# Side-chain replacements in a nanobody against an arthropod fatty-acid binding protein

The nanobody covered a helical stretch and neighbouring loops on its target, an arthropod protein containing a cytosolic fatty-acid binding domain. This surface mixed aliphatic side chains with polar and charged groups. Nothing was measured experimentally: all structures and effects on binding were computed predictions.

Target sequence: MSFVGKWKLTTQENFDDYMKAIGVGMANRMLAKAATPQVEYTVAGDNWTIVTTGLKDTTAKFKVGVEQDDETTDGRKVKTVYTLESPTKLVQKEKWDGKEATLIREVNGDELKVTITLDAVVCTRNYKRV

Starting nanobody: QVQLQESGGGLVQAGGSLRLSCAASGTIINSYTTGWYRQAPGKERELVASITVDGILIYADSVKGRFTISRDNAKNTVYLQMNSLKPEDTAVYYCAVHRAFRYLFVDEEDYWGQGTQVTVSS

Predicted starting complex, target first:
Amino acid sequence: MSFVGKWKLTTQENFDDYMKAIGVGMANRMLAKAATPQVEYTVAGDNWTIVTTGLKDTTAKFKVGVEQDDETTDGRKVKTVYTLESPTKLVQKEKWDGKEATLIREVNGDELKVTITLDAVVCTRNYKRV
Amino acid sequence: QVQLQESGGGLVQAGGSLRLSCAASGTIINSYTTGWYRQAPGKERELVASITVDGILIYADSVKGRFTISRDNAKNTVYLQMNSLKPEDTAVYYCAVHRAFRYLFVDEEDYWGQGTQVTVSS
């Protein structure tokens, strides 16, 4: 499975704009921009686990195709669903307070690109396999 | 009422050192993420260094190896040791305390000091 393993954040664009849009305060936005979190994917059939280590350690567990309640790293309570569109493309939709964000995760070899879209804001976070 | 008092700024020649202090009152700083930020004329405020509630240290790339953040919980004080100062470090330095990355504190603001000027001459 192309997602499985550990990934380290390398570059990002428009992350401050995305964080403003979801209500993150100025000090936390500056901290998050300076952080280089690591993520680890583990997969057992349709059951996925994504562990993030960085400013705030989080664990996301989900079954592909099943909408669930969750809490985001920044503390939003959301409804979220993950769809595996191909072996290398995982699409997440999360909804809260009448809003919807789409997170597209794409693996290309040793590179993982996460594209987050909320309204007019498009944020990109790029990771390298470690 | 939370208050932050910065001290230790001033004029120093390039290559010199300064130690900034931030004394907190009205709260206990070990329950917050604390840090130092700076703003040069005509520029946006930027992170310099931070220490999380869990003790994780974060530094801007431009200051790594030269600056050290520390916290003295008994004195309710955060420090920034600045060594090998460069003219580019010239800025107003602000202390800040804030809750960790959490949406449920939307109504709870970050707390900022008034700032202390650091000027590094060439």

Residues were numbered sequentially along each chain, not by an antibody scheme. Each variant was built from and compared with the reference, the best design up to that point.

## S50H + I56Q + R99L + A100T

Predicted affinity was far lower with S50H + I56Q + R99L + A100T. In the starting binder, Ser50, Ile56 and Ala100 had grazed target Leu31, Gly54 and Asn28, respectively, and Arg99 had made a backbone hydrogen bond to that asparagine. The variant could not be placed reliably, leaving the cause unresolved.

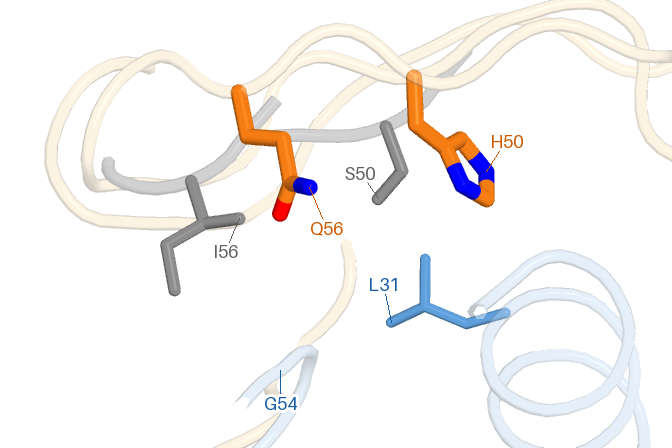
S50H and I56Q near target Leu31 and Gly54, with old side chains gray, new ones orange and target residues blue. Here and below, any dashes link polar atoms that lie close in one sampled model; the text follows the consensus of the predictions, so the two can differ.

## I58D + A100Y + L104D + D110N

The combination I58D + A100Y + L104D + D110N gave much lower predicted affinity and no dependable pose. Binder Ile58 had rested against target Leu55, whereas the other three residues had made only marginal contact. A carboxylate beside that leucine may have been costly, although its effect was not isolated.

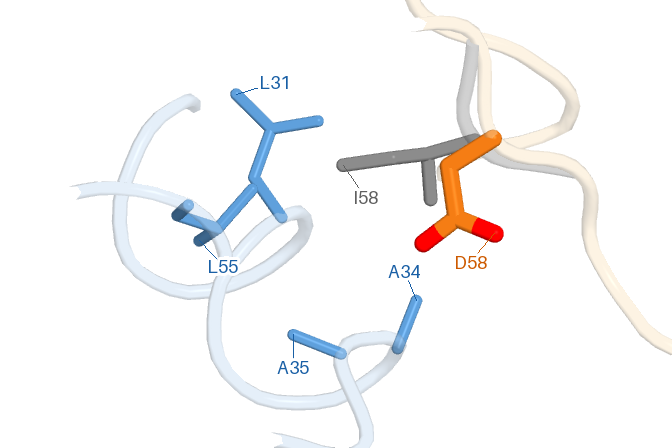
I58D, overlaid on the earlier pose, with target Leu31, Ala34, Ala35 and Leu55.

## I56T + R99Y + F101D

With I56T + R99Y + F101D, predicted affinity was lower. Binder Phe101, in CDR3, had nestled among target Met19, Val24, Asn28, Ala32, Thr73 and Asp74. Aspartate would remove the ring's packing surface and bring negative charge near target Asp74, a plausible penalty, though the new pose was too uncertain to show it.

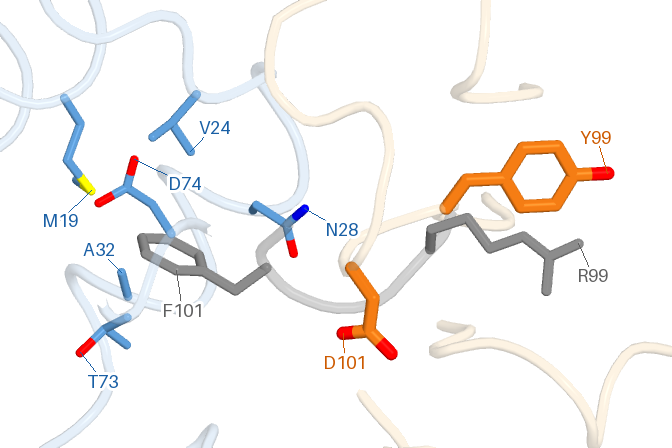
F101D and R99Y, overlaid on the earlier pose, with target Met19, Val24, Asn28 and Asp74.

## A100F

The single replacement A100F gave higher predicted affinity and became the reference. Where binder Ala100 had only brushed target Asn28, the phenyl ring lay against target Leu31, Leu55 and Lys56. It probably helped by burying nonpolar surface between helix and loop. Binder Tyr103 also gained a hydrogen bond to target Asp97.

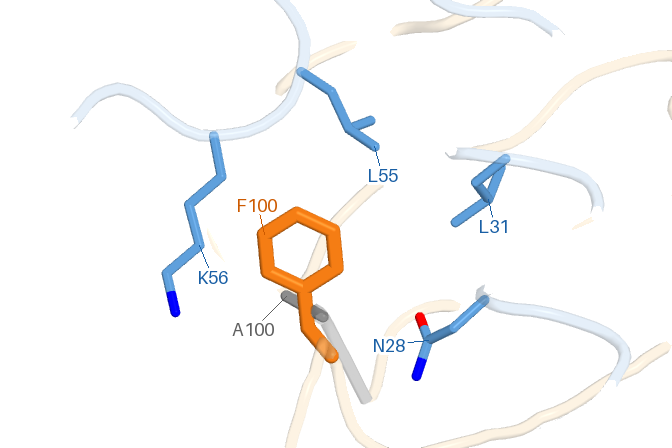
A100F with target Asn28, Leu31, Leu55 and Lys56.

## T34N + R99N + L104G

Predicted affinity was essentially unchanged by T34N + R99N + L104G, and the reference was kept. Binder positions 34 and 104 lacked persistent target contact before and after. Binder Asn99 retained the backbone hydrogen bond to target Asn28, suggesting that this bond did not require arginine.

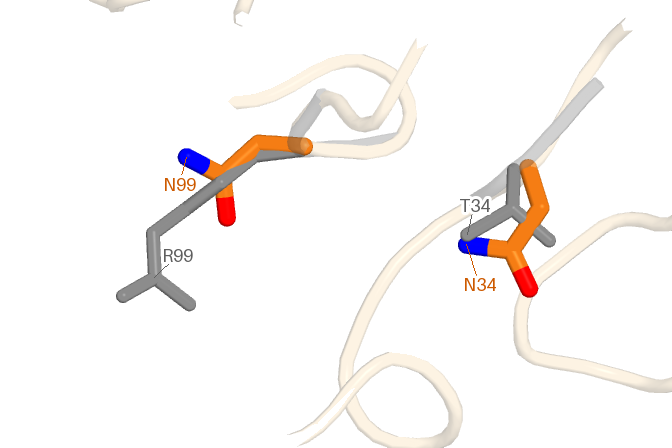
R99N and T34N, with no target residue near enough to draw.

## R102P

On its own, R102P lowered predicted affinity. Binder Arg102 had skimmed target Asp74, and proline made only glancing contacts in that area. Binder Phe105 gained packing against target Arg76, but binder Phe101 lost target Ala32 and Leu55, and binder Tyr103 lost target Gly75. Proline's restricted backbone may have bent CDR3 and unseated its neighbours.

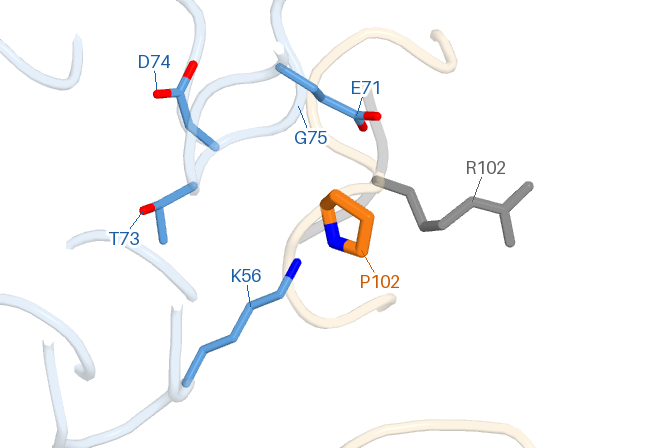
R102P, with the old binder overlaid on the new pose, near target Lys56, Thr73, Asp74 and Gly75.

## I58F + H98Y + Y103G

Predicted affinity was higher for I58F + H98Y + Y103G, and all three replacements were carried forward. Binder Phe58, in CDR2, reached target Leu31 as well as Leu55. Binder Tyr98 kept histidine's packing against target Ala27 and Asn28 but not its hydrogen bond. Binder Gly103 gave up tyrosine's contacts with target Gly75, Arg76 and Asp97, and bonded backbone to backbone with target Asp74.

In the binder framework, Tyr37 gained a hydrogen bond to the backbone of target Ala27, and Glu44 formed a salt bridge with target Lys33 while approaching the like-charged target Asp16. The binder may have seated better overall, but no single replacement could be credited.

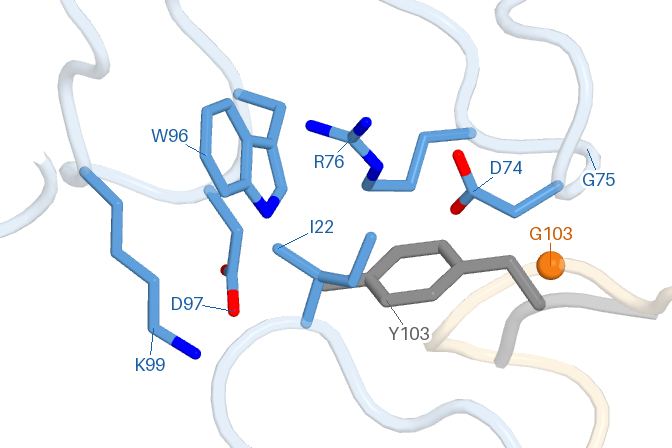
Y103G with target Asp74, Gly75, Arg76 and Asp97.

## F58I + F101R + G103T + D110N

Combining F58I + F101R + G103T + D110N left predicted affinity far lower, with no trustworthy pose. The binder lost two rings that had contacted target Leu55, along with Asp110, which had hydrogen-bonded to the backbone of target Met26 and Ala27. A carboxylate suits the exposed amides at the start of a helix, so both polar and nonpolar losses could have contributed.

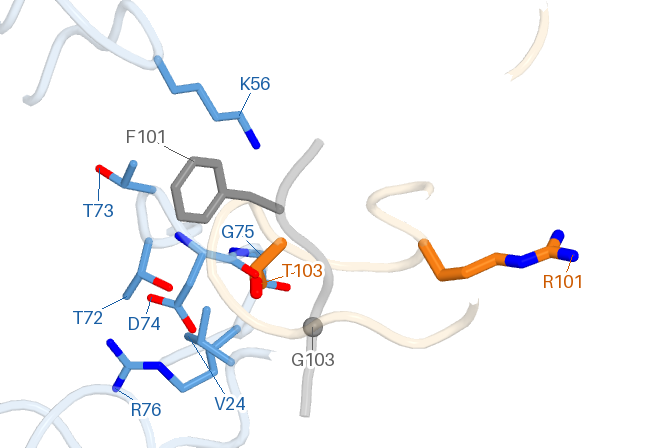
F101R and G103T, overlaid on the earlier pose, with target Val24, Lys56, Asp74 and Arg76.

## Y98Q + R99Q + F100M + F105M

For Y98Q + R99Q + F100M + F105M, predicted affinity was much lower. Three CDR3 rings gave way to flexible chains: Tyr98 had lain against target Ala27 and Asn28, Phe100 against target Leu31, Leu55 and Lys56, and Phe105 against target Trp96 and Asp97. Lost packing was a possible cause, but no reliable pose emerged.

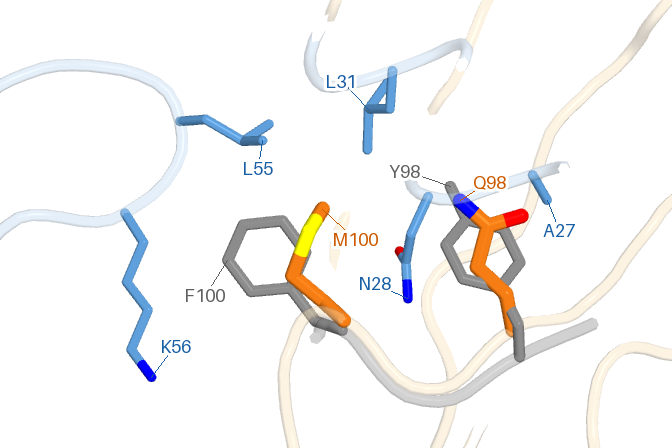
F100M and Y98Q with target Ala27, Asn28, Leu31, Leu55 and Lys56.

## F58L + Y98V + F101N + F105K

The F58L + Y98V + F101N + F105K variant had far lower predicted affinity, and its pose shifted. Binder Val98 still met the helix, but binder Leu58 lost target Leu31. Binder Asn101 kept only a light touch on target Asp74, and binder Lys105 made no lasting contact. Removing four rings probably left too little complementary surface.

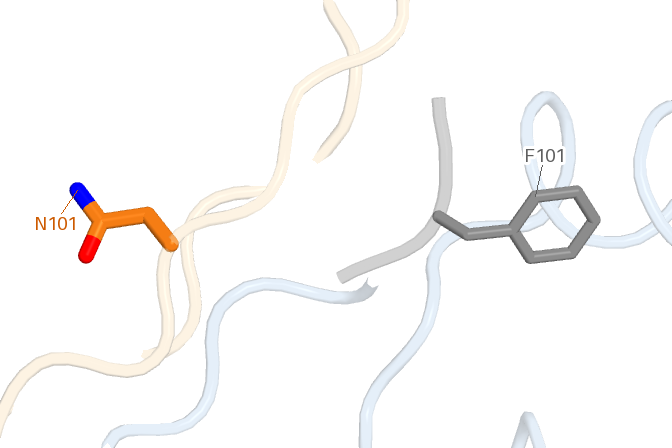
F101N, with the old binder overlaid on the new pose and no target residue near enough to draw.

## Y98M

Y98M alone made predicted affinity far lower. Binder Met98 still contacted target Ala27 and Asn28 and added Leu31, yet the pose moved. Binder Arg45 gained target Met30, while binder Glu44 lost its salt bridge to target Lys33 and binder Leu47 left target Ala34. The rigid ring apparently supported an orientation that flexible methionine did not.

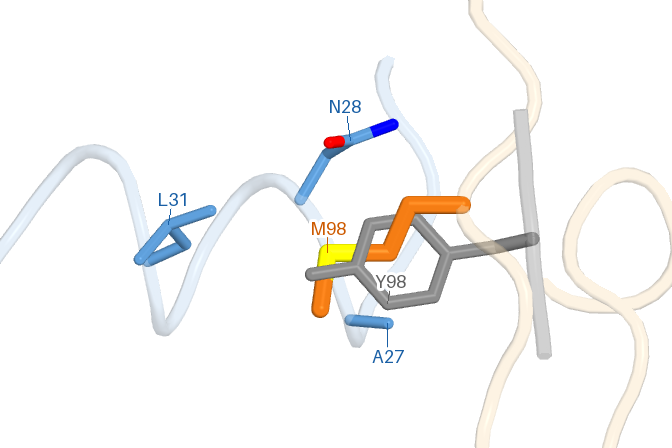
Y98M with target Ala27, Asn28 and Leu31.

## F58I + L104G + D110E

Predicted affinity was lower after F58I + L104G + D110E. Binder Ile58 kept both target leucines, and the longer Glu110 added a hydrogen bond to the backbone of target Asn28. However, binder Leu104 had by then been packing against target Ile22, Gly23, Arg76 and Trp96, and glycine offered only a backbone bond to Ile22. This might explain why L104G had been tolerated earlier, although the salt bridge to target Lys33 also disappeared.

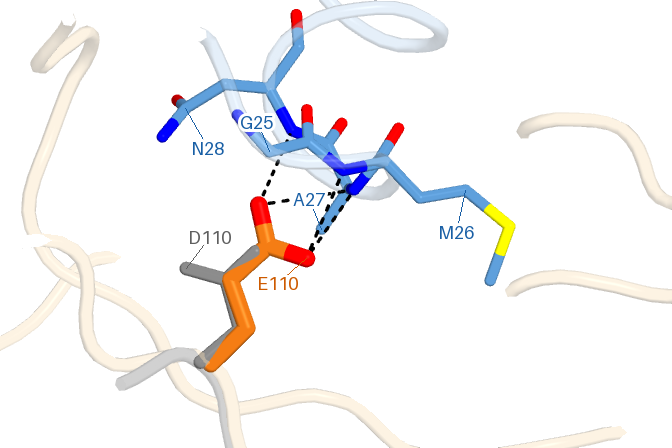
D110E with target Gly25, Met26, Ala27 and Asn28.

## I28T + T34N + T52R + F105S

The set I28T + T34N + T52R + F105S yielded higher predicted affinity and became the reference. Binder positions 28 and 34, in CDR1, still had no stable target contact. Binder Arg52 just reached target Leu55, and Ser105 surrendered phenylalanine's packing against target Trp96 and Asp97. Binder Phe58 gained target Ala34 and Ala35, which may have helped, but contacts at the replaced positions did not explain the improvement.

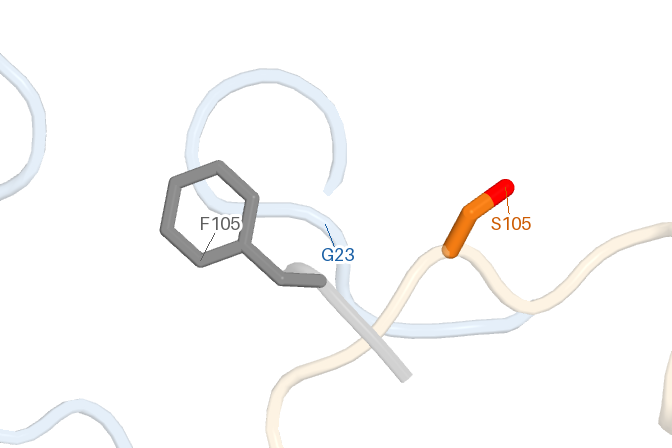
F105S, with the old binder overlaid on the new pose, near target Gly23.

## Y98I + F101V + G103Q

With Y98I + F101V + G103Q, predicted affinity was much lower. Binder Ile98 traded target Asn28 for Leu31, and binder Val101 merely grazed target Asp74, where phenylalanine had packed broadly. Binder Gln103 hydrogen-bonded to the backbone of target Gly25, but the salt bridge to target Lys33 was lost. Branched aliphatic chains seemed poor substitutes for the two rings.

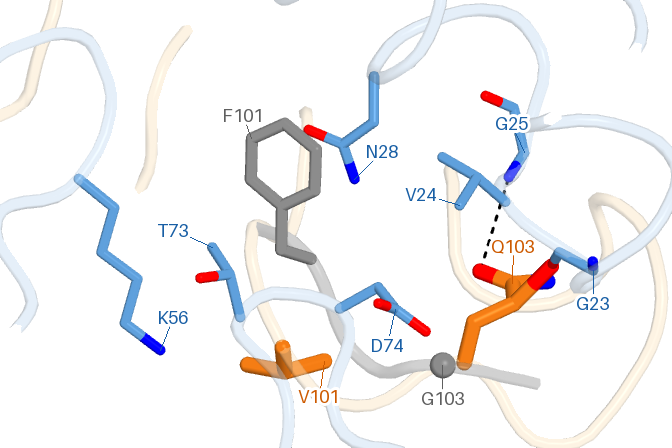
F101V and G103Q with target Gly25, Asn28, Lys56 and Asp74.

## F58Y + Y98F + F101P + S105R

Predicted affinity was lower for F58Y + Y98F + F101P + S105R. Binder Tyr58 lost target Ala34, binder Phe98 added target Leu31, and position 105 remained unengaged. Binder Pro101 retained only target Asp74. That reduced packing may have outweighed new hydrogen bonds from binder Arg102 to the backbone of target Ile22, Gly23 and Gly25.

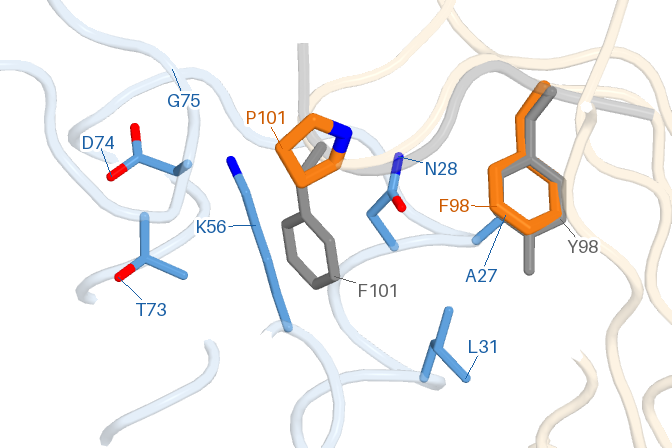
F101P and Y98F with target Ala27, Asn28, Leu31 and Asp74.

## I28T + T34N + T52R + I58F + H98Y + A100F + Y103G + F105S

The best design overall carried these eight replacements. Its predicted affinity was far higher than that of the starting nanobody, and its interface was modelled with confidence.

Final nanobody: QVQLQESGGGLVQAGGSLRLSCAASGTTINSYTNGWYRQAPGKERELVASIRVDGILFYADSVKGRFTISRDNAKNTVYLQMNSLKPEDTAVYYCAVYRFFRGLSVDEEDYWGQGTQVTVSS

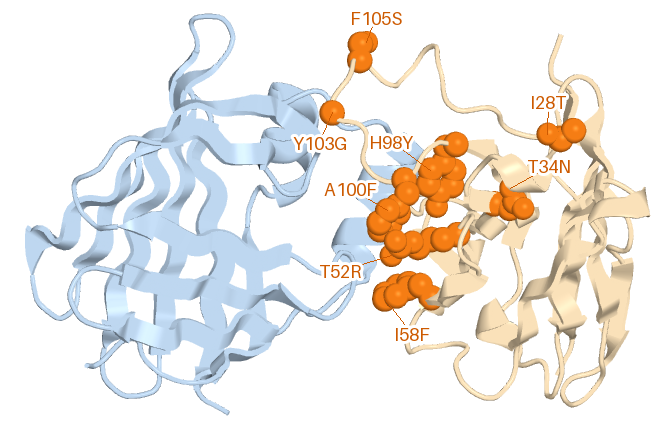
The final complex, with the target pale blue, the binder pale orange and side chains differing from the start as orange spheres.

The predictions favored aromatic side chains at binder positions 58, 98, 100 and 101. Phe58 and Phe100 shared target Leu31 and Leu55, Tyr98 covered target Ala27 and Asn28, and Phe101 reached from the helix to target Leu55, Lys56 and Asp74. Single replacements supported Tyr98 and Phe100, whereas the evidence for Phe58 and Phe101 came from combinations.

Around this core, the favored binder used Tyr37, Arg45, Leu47 and Trp112 to pack along the helix, Glu44 to pair with target Lys33, and Asp110 to bond to the backbone of target Met26 and Ala27. Binder position 99 contributed a backbone bond, and small residues sufficed at 103 and 105. The predictions argued against proline at 102 and against exchanging the core rings for aliphatic, polar or charged residues, even when new contacts appeared elsewhere.